Editing a helical minibinder against a bacterial NYN domain

The target, a bacterial NYN domain-containing protein: MTKPNNYAFIDSQNLNLAIRDQGWTLDYNRFRRYLSDKYHVNKAFLFLGFLPTNQNMYTALQQAGFILIFKPTLTVQGKTKGNVDAELVLHTMIEYPNYDKAVIVSCDGDFYCLVKYLAKQHKLEKLIIPDQNRYSSLLREFLSNAVFMNGLKNKLAYK

The starting binder, 65 residues long: MEMSEEEFEKYKEELAERLKHLMKKKGIPPEIIESIIKLIRRIKSVEELEKIIKELQEFIEKIKN

A model of the two together, with the target as the first chain:
Amino acid sequence: MTKPNNYAFIDSQNLNLAIRDQGWTLDYNRFRRYLSDKYHVNKAFLFLGFLPTNQNMYTALQQAGFILIFKPTLTVQGKTKGNVDAELVLHTMIEYPNYDKAVIVSCDGDFYCLVKYLAKQHKLEKLIIPDQNRYSSLLREFLSNAVFMNGLKNKLAYK
Amino acid sequence: MEMSEEEFEKYKEELAERLKHLMKKKGIPPEIIESIIKLIRRIKSVEELEKIIKELQEFIEKIKN
Repeated sequence: MTKPNNYAFIDSQNLNLAIRDQGWTLDYNRFRRYLSDKYHVNKAFLFLGFLPTNQNMYTALQQAGFILIFKPTLTVQGKTKGNVDAELVLHTMIEYPNYDKAVIVSCDGDFYCLVKYLAKQHKLEKLIIPDQNRYSSLLREFLSNAVFMNGLKNKLAYK
Repeated sequence: MEMSEEEFEKYKEELAERLKHLMKKKGIPPEIIESIIKLIRRIKSVEELEKIIKELQEFIEKIKN
């Protein structure tokens, strides 16, 4: 009846490293449109660390239609376990009442419990795995509802 | 400031334990709870803490168990 209202939660460093290791450059404007067209994503959250020298990149990502969630400041101890995954997990749960289903973008097995919970709650639209050759074996459970970005190069790369 | 650093940390810990209990009661998996609690413990300002707590309470209220 009405179109789905889905949100995407994207592990930016995992995505960037995976695509770079495959030898191509992701066009974030194309990726944002792909998420909207294929999975009805109305809000796409990128989780990344803040570096002041990257301002032009952050502006371009915002202009492409991504909502940037920056890592908080470093802890006093200097050891912070799972900071990137904690931010993604937190915001996926905070926004839970606001979306129909989530698209999760990562190869990282630290998100296994999140993905499993969303699937059990019927709130997982898709798991997008950036690299079919370098993803956690924990994520194999979800392959029937996953897509690999390796096969999307022609659609999502800069021309 | 109204609250010392020591008082703030005690306040955070009490809130963290109450949120952990509420999330567990709602059937949220322990690994997800632990990730959220770790993030709460990193918060350094009362304003940020109150914002996150409010958002979490709204999320918890809307979970159907």

The site is a mostly helical face of the target. The binder's second helix lies against target Ala86, Glu87, Val89, Leu90, Met93, Cys113, Leu114 and Tyr117, while its third helix reaches Leu90, Met93, Ile94, Tyr96 and Pro97. All structures and binding effects here are computed, not measured. Each step edits the binder, and the contact partners named belong to the target.

The first step changes Glu31 to Thr in helix 2 and Lys62 to Asn in helix 3. Predicted binding trails that of the running best, the starting design. The original side chains rest on Cys113 and Pro97 respectively, but the variant has no reliable pose to show what replaces those contacts. Both edits are dropped.

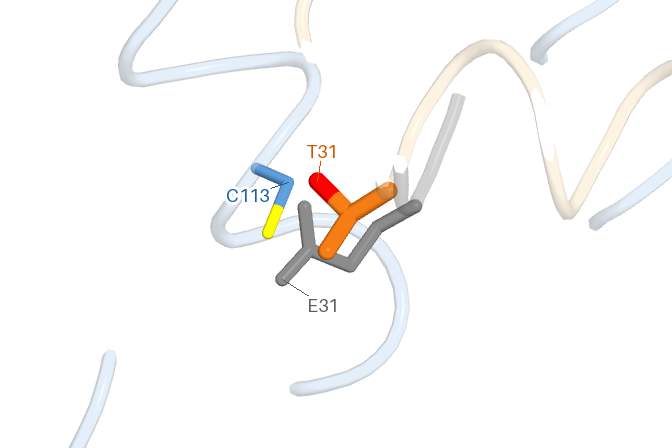
Binder Glu31 to Thr near target Cys113, with the old side chain gray, the new one orange and target residues blue. Dashes in these pictures mark polar contacts in a single prediction; the discussion ignores those that don't recur across predictions.

Next come Arg42 to Leu in helix 2 and Lys62 to Met. Against the running best, the pair is predicted to make a better binder. Arg42 touches Pro72 and forms a salt bridge with Glu87, whereas leucine meets Leu74. Methionine keeps the Pro97 contact without lysine's charge. Nonpolar packing may suit these spots, though neither edit is tested alone. Both carry forward.

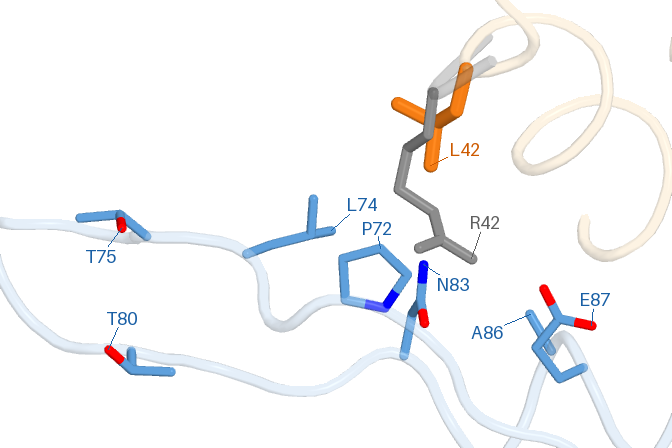
Arg42 to Leu, with target Pro72, Leu74 and Glu87.

With Ile32 to Val and Lys38 to Ser, both in helix 2, the modelled interaction suffers greatly. Ile32 sits among Val89, Met93, Leu114 and Tyr117, while Lys38 has no stable partner. The variant cannot be placed with confidence, the cause stays open, and neither edit is kept.

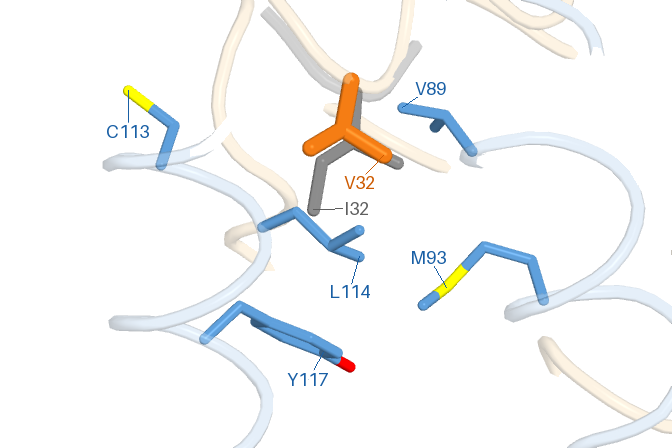
Ile32 to Val, with target Val89, Met93, Leu114 and Tyr117.

When Glu31 to Tyr is paired with Phe59 to Tyr in helix 3, computed engagement of the target wanes sharply. One edit puts a ring where glutamate meets Cys113, and the other adds a hydroxyl to a ring lying against Met93 and Tyr96. Crowding is conceivable, but no trustworthy pose emerges. The pair is discarded.

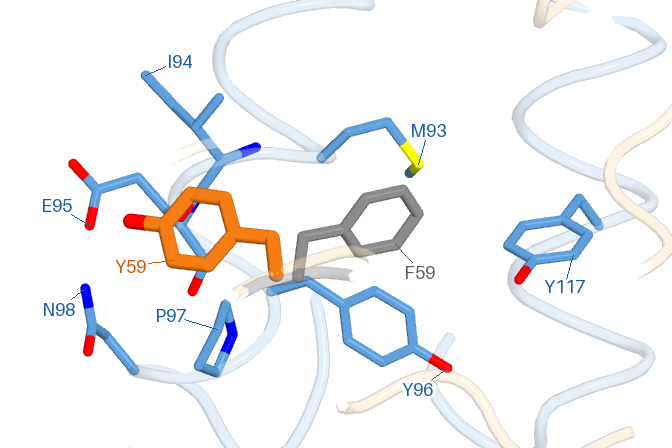
Phe59 to Tyr, with target Met93, Tyr96 and Pro97.

If the binder is edited by Phe59 to Ser alone, it is expected to bind much more strongly. Serine gives up the ring's packing on Met93 and Tyr96, but hydrogen-bonds to the Met93 backbone and touches Ile94 and Pro97. Binder Ile28 and Leu56 gain contact with Met93 as binder Ile32 loses it. A small polar side chain probably lets helix 3 settle closer. This becomes the running best.

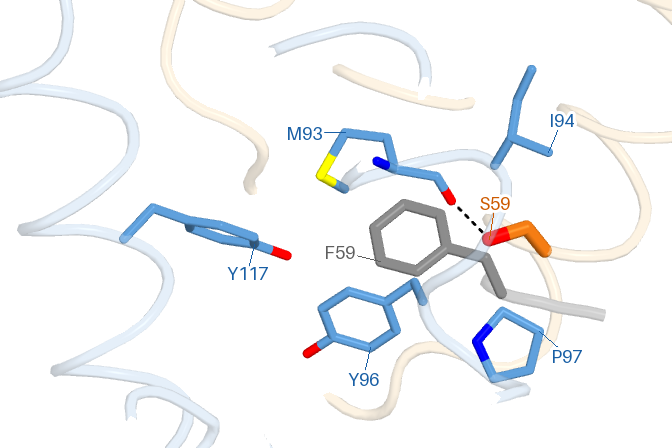
Phe59 to Ser, with target Met93, Ile94, Tyr96 and Pro97.

Predicted binding by the Ser59 to Glu variant falls far behind that of the running best. The backbone hydrogen bond disappears, and the binder adopts another pose, with the new carboxylate near the like charge of Glu87. Glutamate seems too long and too charged for serine's niche, so serine stays.

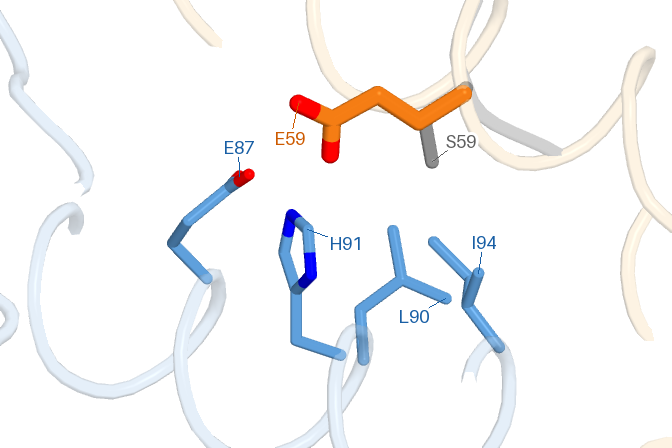
Ser59 to Glu, with target Glu87, Leu90, His91 and Ile94.

Against the running best, Ile36 to Tyr in helix 2 is predicted to leave a much poorer binder. Isoleucine lies against Leu90 and Met93, in the hydrophobic middle of the site. The variant yields no dependable pose, but a large ring with a polar tip plausibly fails to fit there. Ile36 remains.

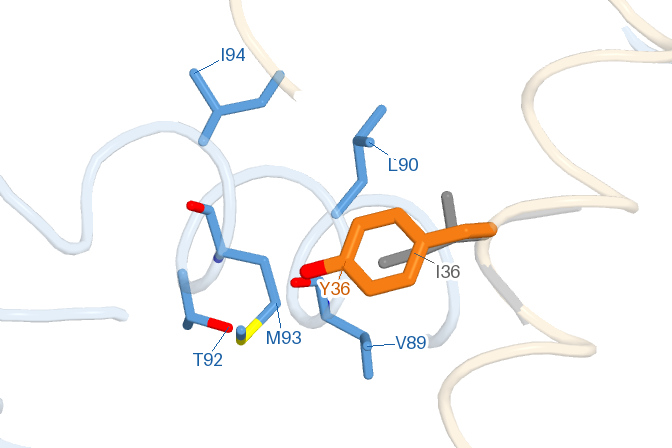
Ile36 to Tyr, with target Val89, Leu90 and Met93.

With Ile32 to Val, now by itself, the computed interaction is essentially unaffected. Valine retains Val89, Cys113 and Leu114 but loses Tyr117, which binder Ile28 picks up. Binder Ser35 gains Ala86, and binder Leu42 leaves Leu74. This tolerance casts suspicion on Lys38 to Ser in the earlier pairing, although the background has since changed. The running best stands.

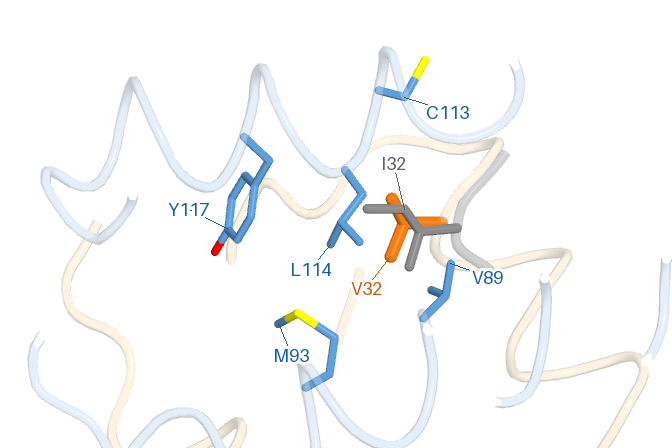
Ile32 to Val, with target Val89, Cys113, Leu114 and Tyr117.

After Leu39 to His in helix 2 and Ser59 to Arg, modelled engagement drops steeply. The binder shifts, and histidine trades leucine's Glu87 and Leu90 contacts for Gly82, Asp85 and Asp110, retaining Ala86. Arginine loses serine's backbone bond but forms a salt bridge with Glu87 and a hydrogen bond with His91. These polar links apparently cannot replace the earlier fit, and both edits are dropped.

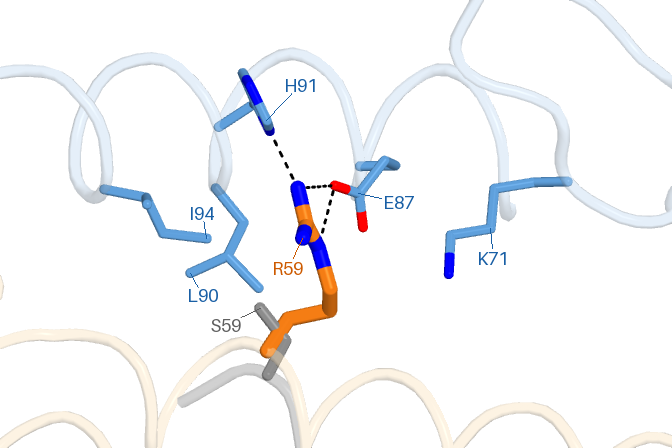
Ser59 to Arg, with target Glu87, Leu90, His91 and Ile94.

Given Ile32 to Lys and, in a loop, Lys44 to Phe, the binder is expected to bind far less strongly. No credible pose is found. Lys44 has no lasting target contact, so the likelier cause is a charge entering Ile32's largely nonpolar pocket of Val89, Cys113, Leu114 and Tyr117. Neither edit is retained.

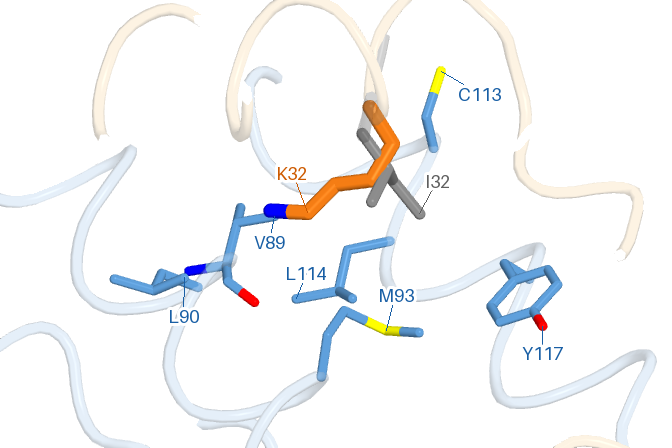
Ile32 to Lys, with target Val89, Cys113, Leu114 and Tyr117.

Predicted binding by the Lys38 to Glu variant lags far behind that of the running best. Lysine only grazes Asn83 and glutamate finds no regular partner, yet the pose changes. Contacts do not explain so large a loss, though both Ser and Glu here remove a positive charge, which may matter. Lys38 stays.

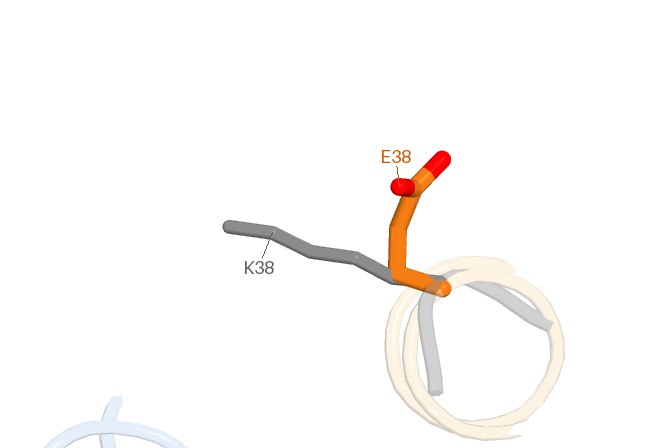
Lys38 to Glu, with no target residue close enough to be drawn.

Against the running best, Ile28 to Val, in the loop before helix 2, together with Leu39 to Ala is predicted to give a better binder. Valine leaves Met93 and just brushes Tyr117. Alanine keeps Ala86 and Leu90 but releases Glu87. Elsewhere, binder Ile32 gains Met93, binder Leu42 gains Asn83, and binder Ile52 gains Ile94. Less bulk may allow closer seating, and both edits carry forward.

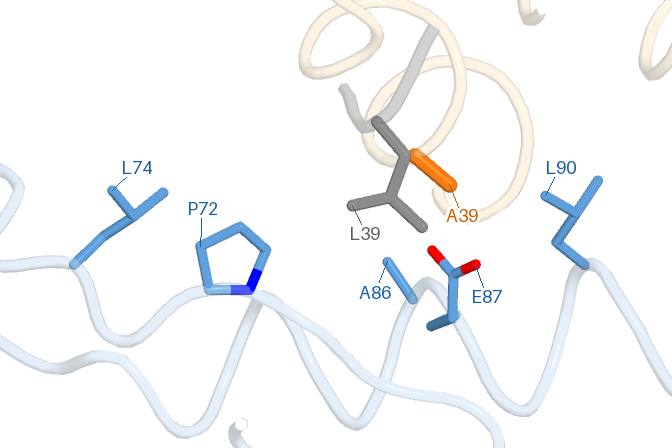
Leu39 to Ala, with target Ala86, Glu87 and Leu90.

With the reversal Val28 to Ile, the modelled interaction is about the same. Isoleucine lightly touches Met93 as well as Tyr117, while binder Ile32 loses Met93. This points to Ala39 as the main source of the preceding gain. The running best keeps valine.

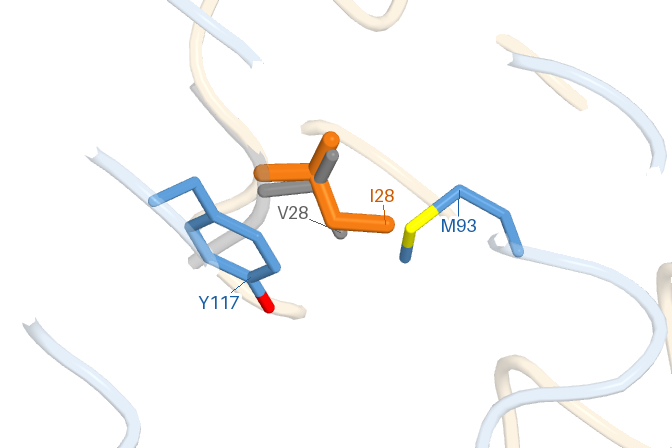
Val28 to Ile, with target Met93 and Tyr117.

Under Glu55 to Gln in helix 3 and Ile63 to Met just beyond it, computed engagement persists nearly unchanged. Glutamine rests on Ile94, which glutamate only skims, and methionine adds Met93 to the existing Tyr96 contact. Binder Leu56 loses Leu90, perhaps offsetting these additions. The pair is not adopted.

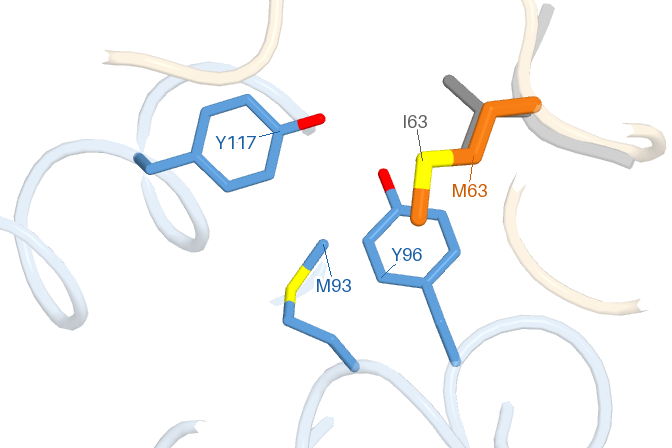
Ile63 to Met, with target Met93, Tyr96 and Tyr117.

If Glu55 to Gln is instead combined with Lys12 to Arg in helix 1, the binder should bind about as strongly, by prediction. Neither residue at position 12 engages the target consistently. Glutamine again meets Ile94, but binder Ser59 loses a hydrogen bond it has acquired with the Ile94 backbone. The running best is unchanged.

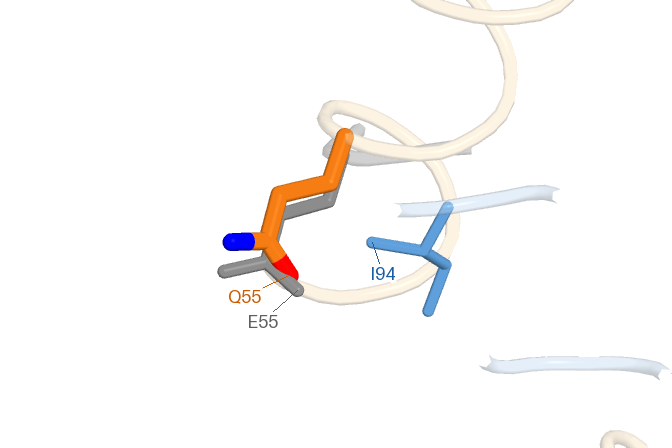
Glu55 to Gln, with target Ile94.

For Glu17 to Gln in helix 1 with Glu31 to Gly, predicted binding resembles that of the running best. Position 17 has no steady partner either way. Glycine keeps only a trace of the Cys113 contact, while binder Ile32 gains Val89, suggesting that the Glu31 side chain contributes little. Neither edit is kept.

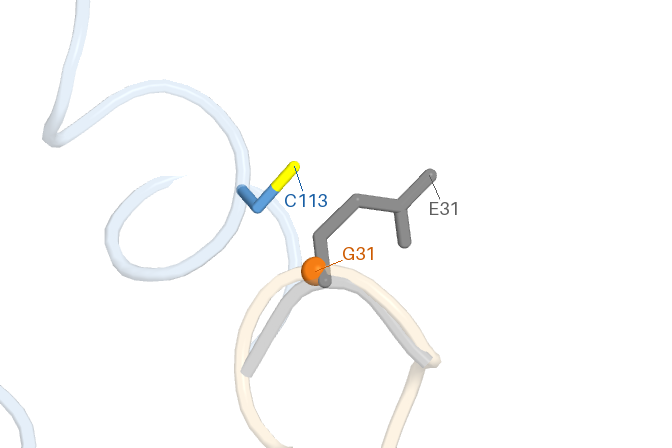
Glu31 to Gly, with target Cys113.

The best design overall carries Ile28 to Val, Leu39 to Ala, Arg42 to Leu, Phe59 to Ser and Lys62 to Met. It is predicted to bind far better than the start, with a confidently modelled interface.

Its sequence: MEMSEEEFEKYKEELAERLKHLMKKKGVPPEIIESIIKAIRLIKSVEELEKIIKELQESIEMIKN

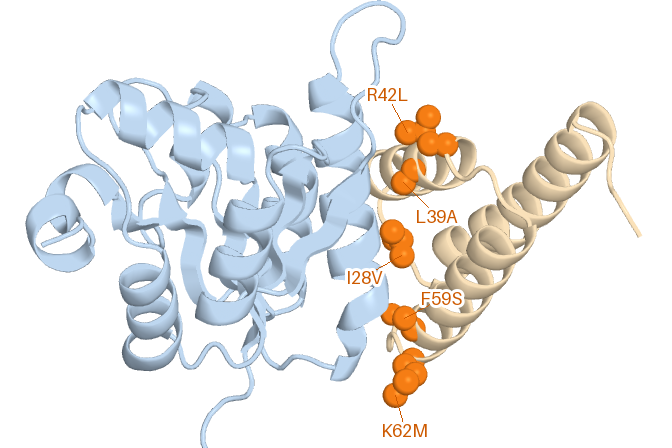
The whole final complex, with the target pale blue, the binder pale orange and side chains that differ from the start as orange spheres.

The predictions favor compact hydrophobic side chains along this target's helical face. Binder position 32 takes Ile or Val against Cys113 and Leu114, while binder Ile36, Ile52 and Leu56 cover target Leu90, Met93 and Ile94. Small residues are favored where the helices come close: Ala39 over target Ala86 and Leu90 and, most clearly, Ser59, which hydrogen-bonds to the backbone of target Met93 and Ile94. Binder Leu42 and Met62 help as a pair, and Lys38, finally resting on target Ala86, is worth preserving. Positions 28, 55 and 63 tolerate the conservative swaps tried. The predictions disfavor tyrosine at 36, bulky or charged residues at 59, glutamate at 38 and, less certainly, a buried charge at 32.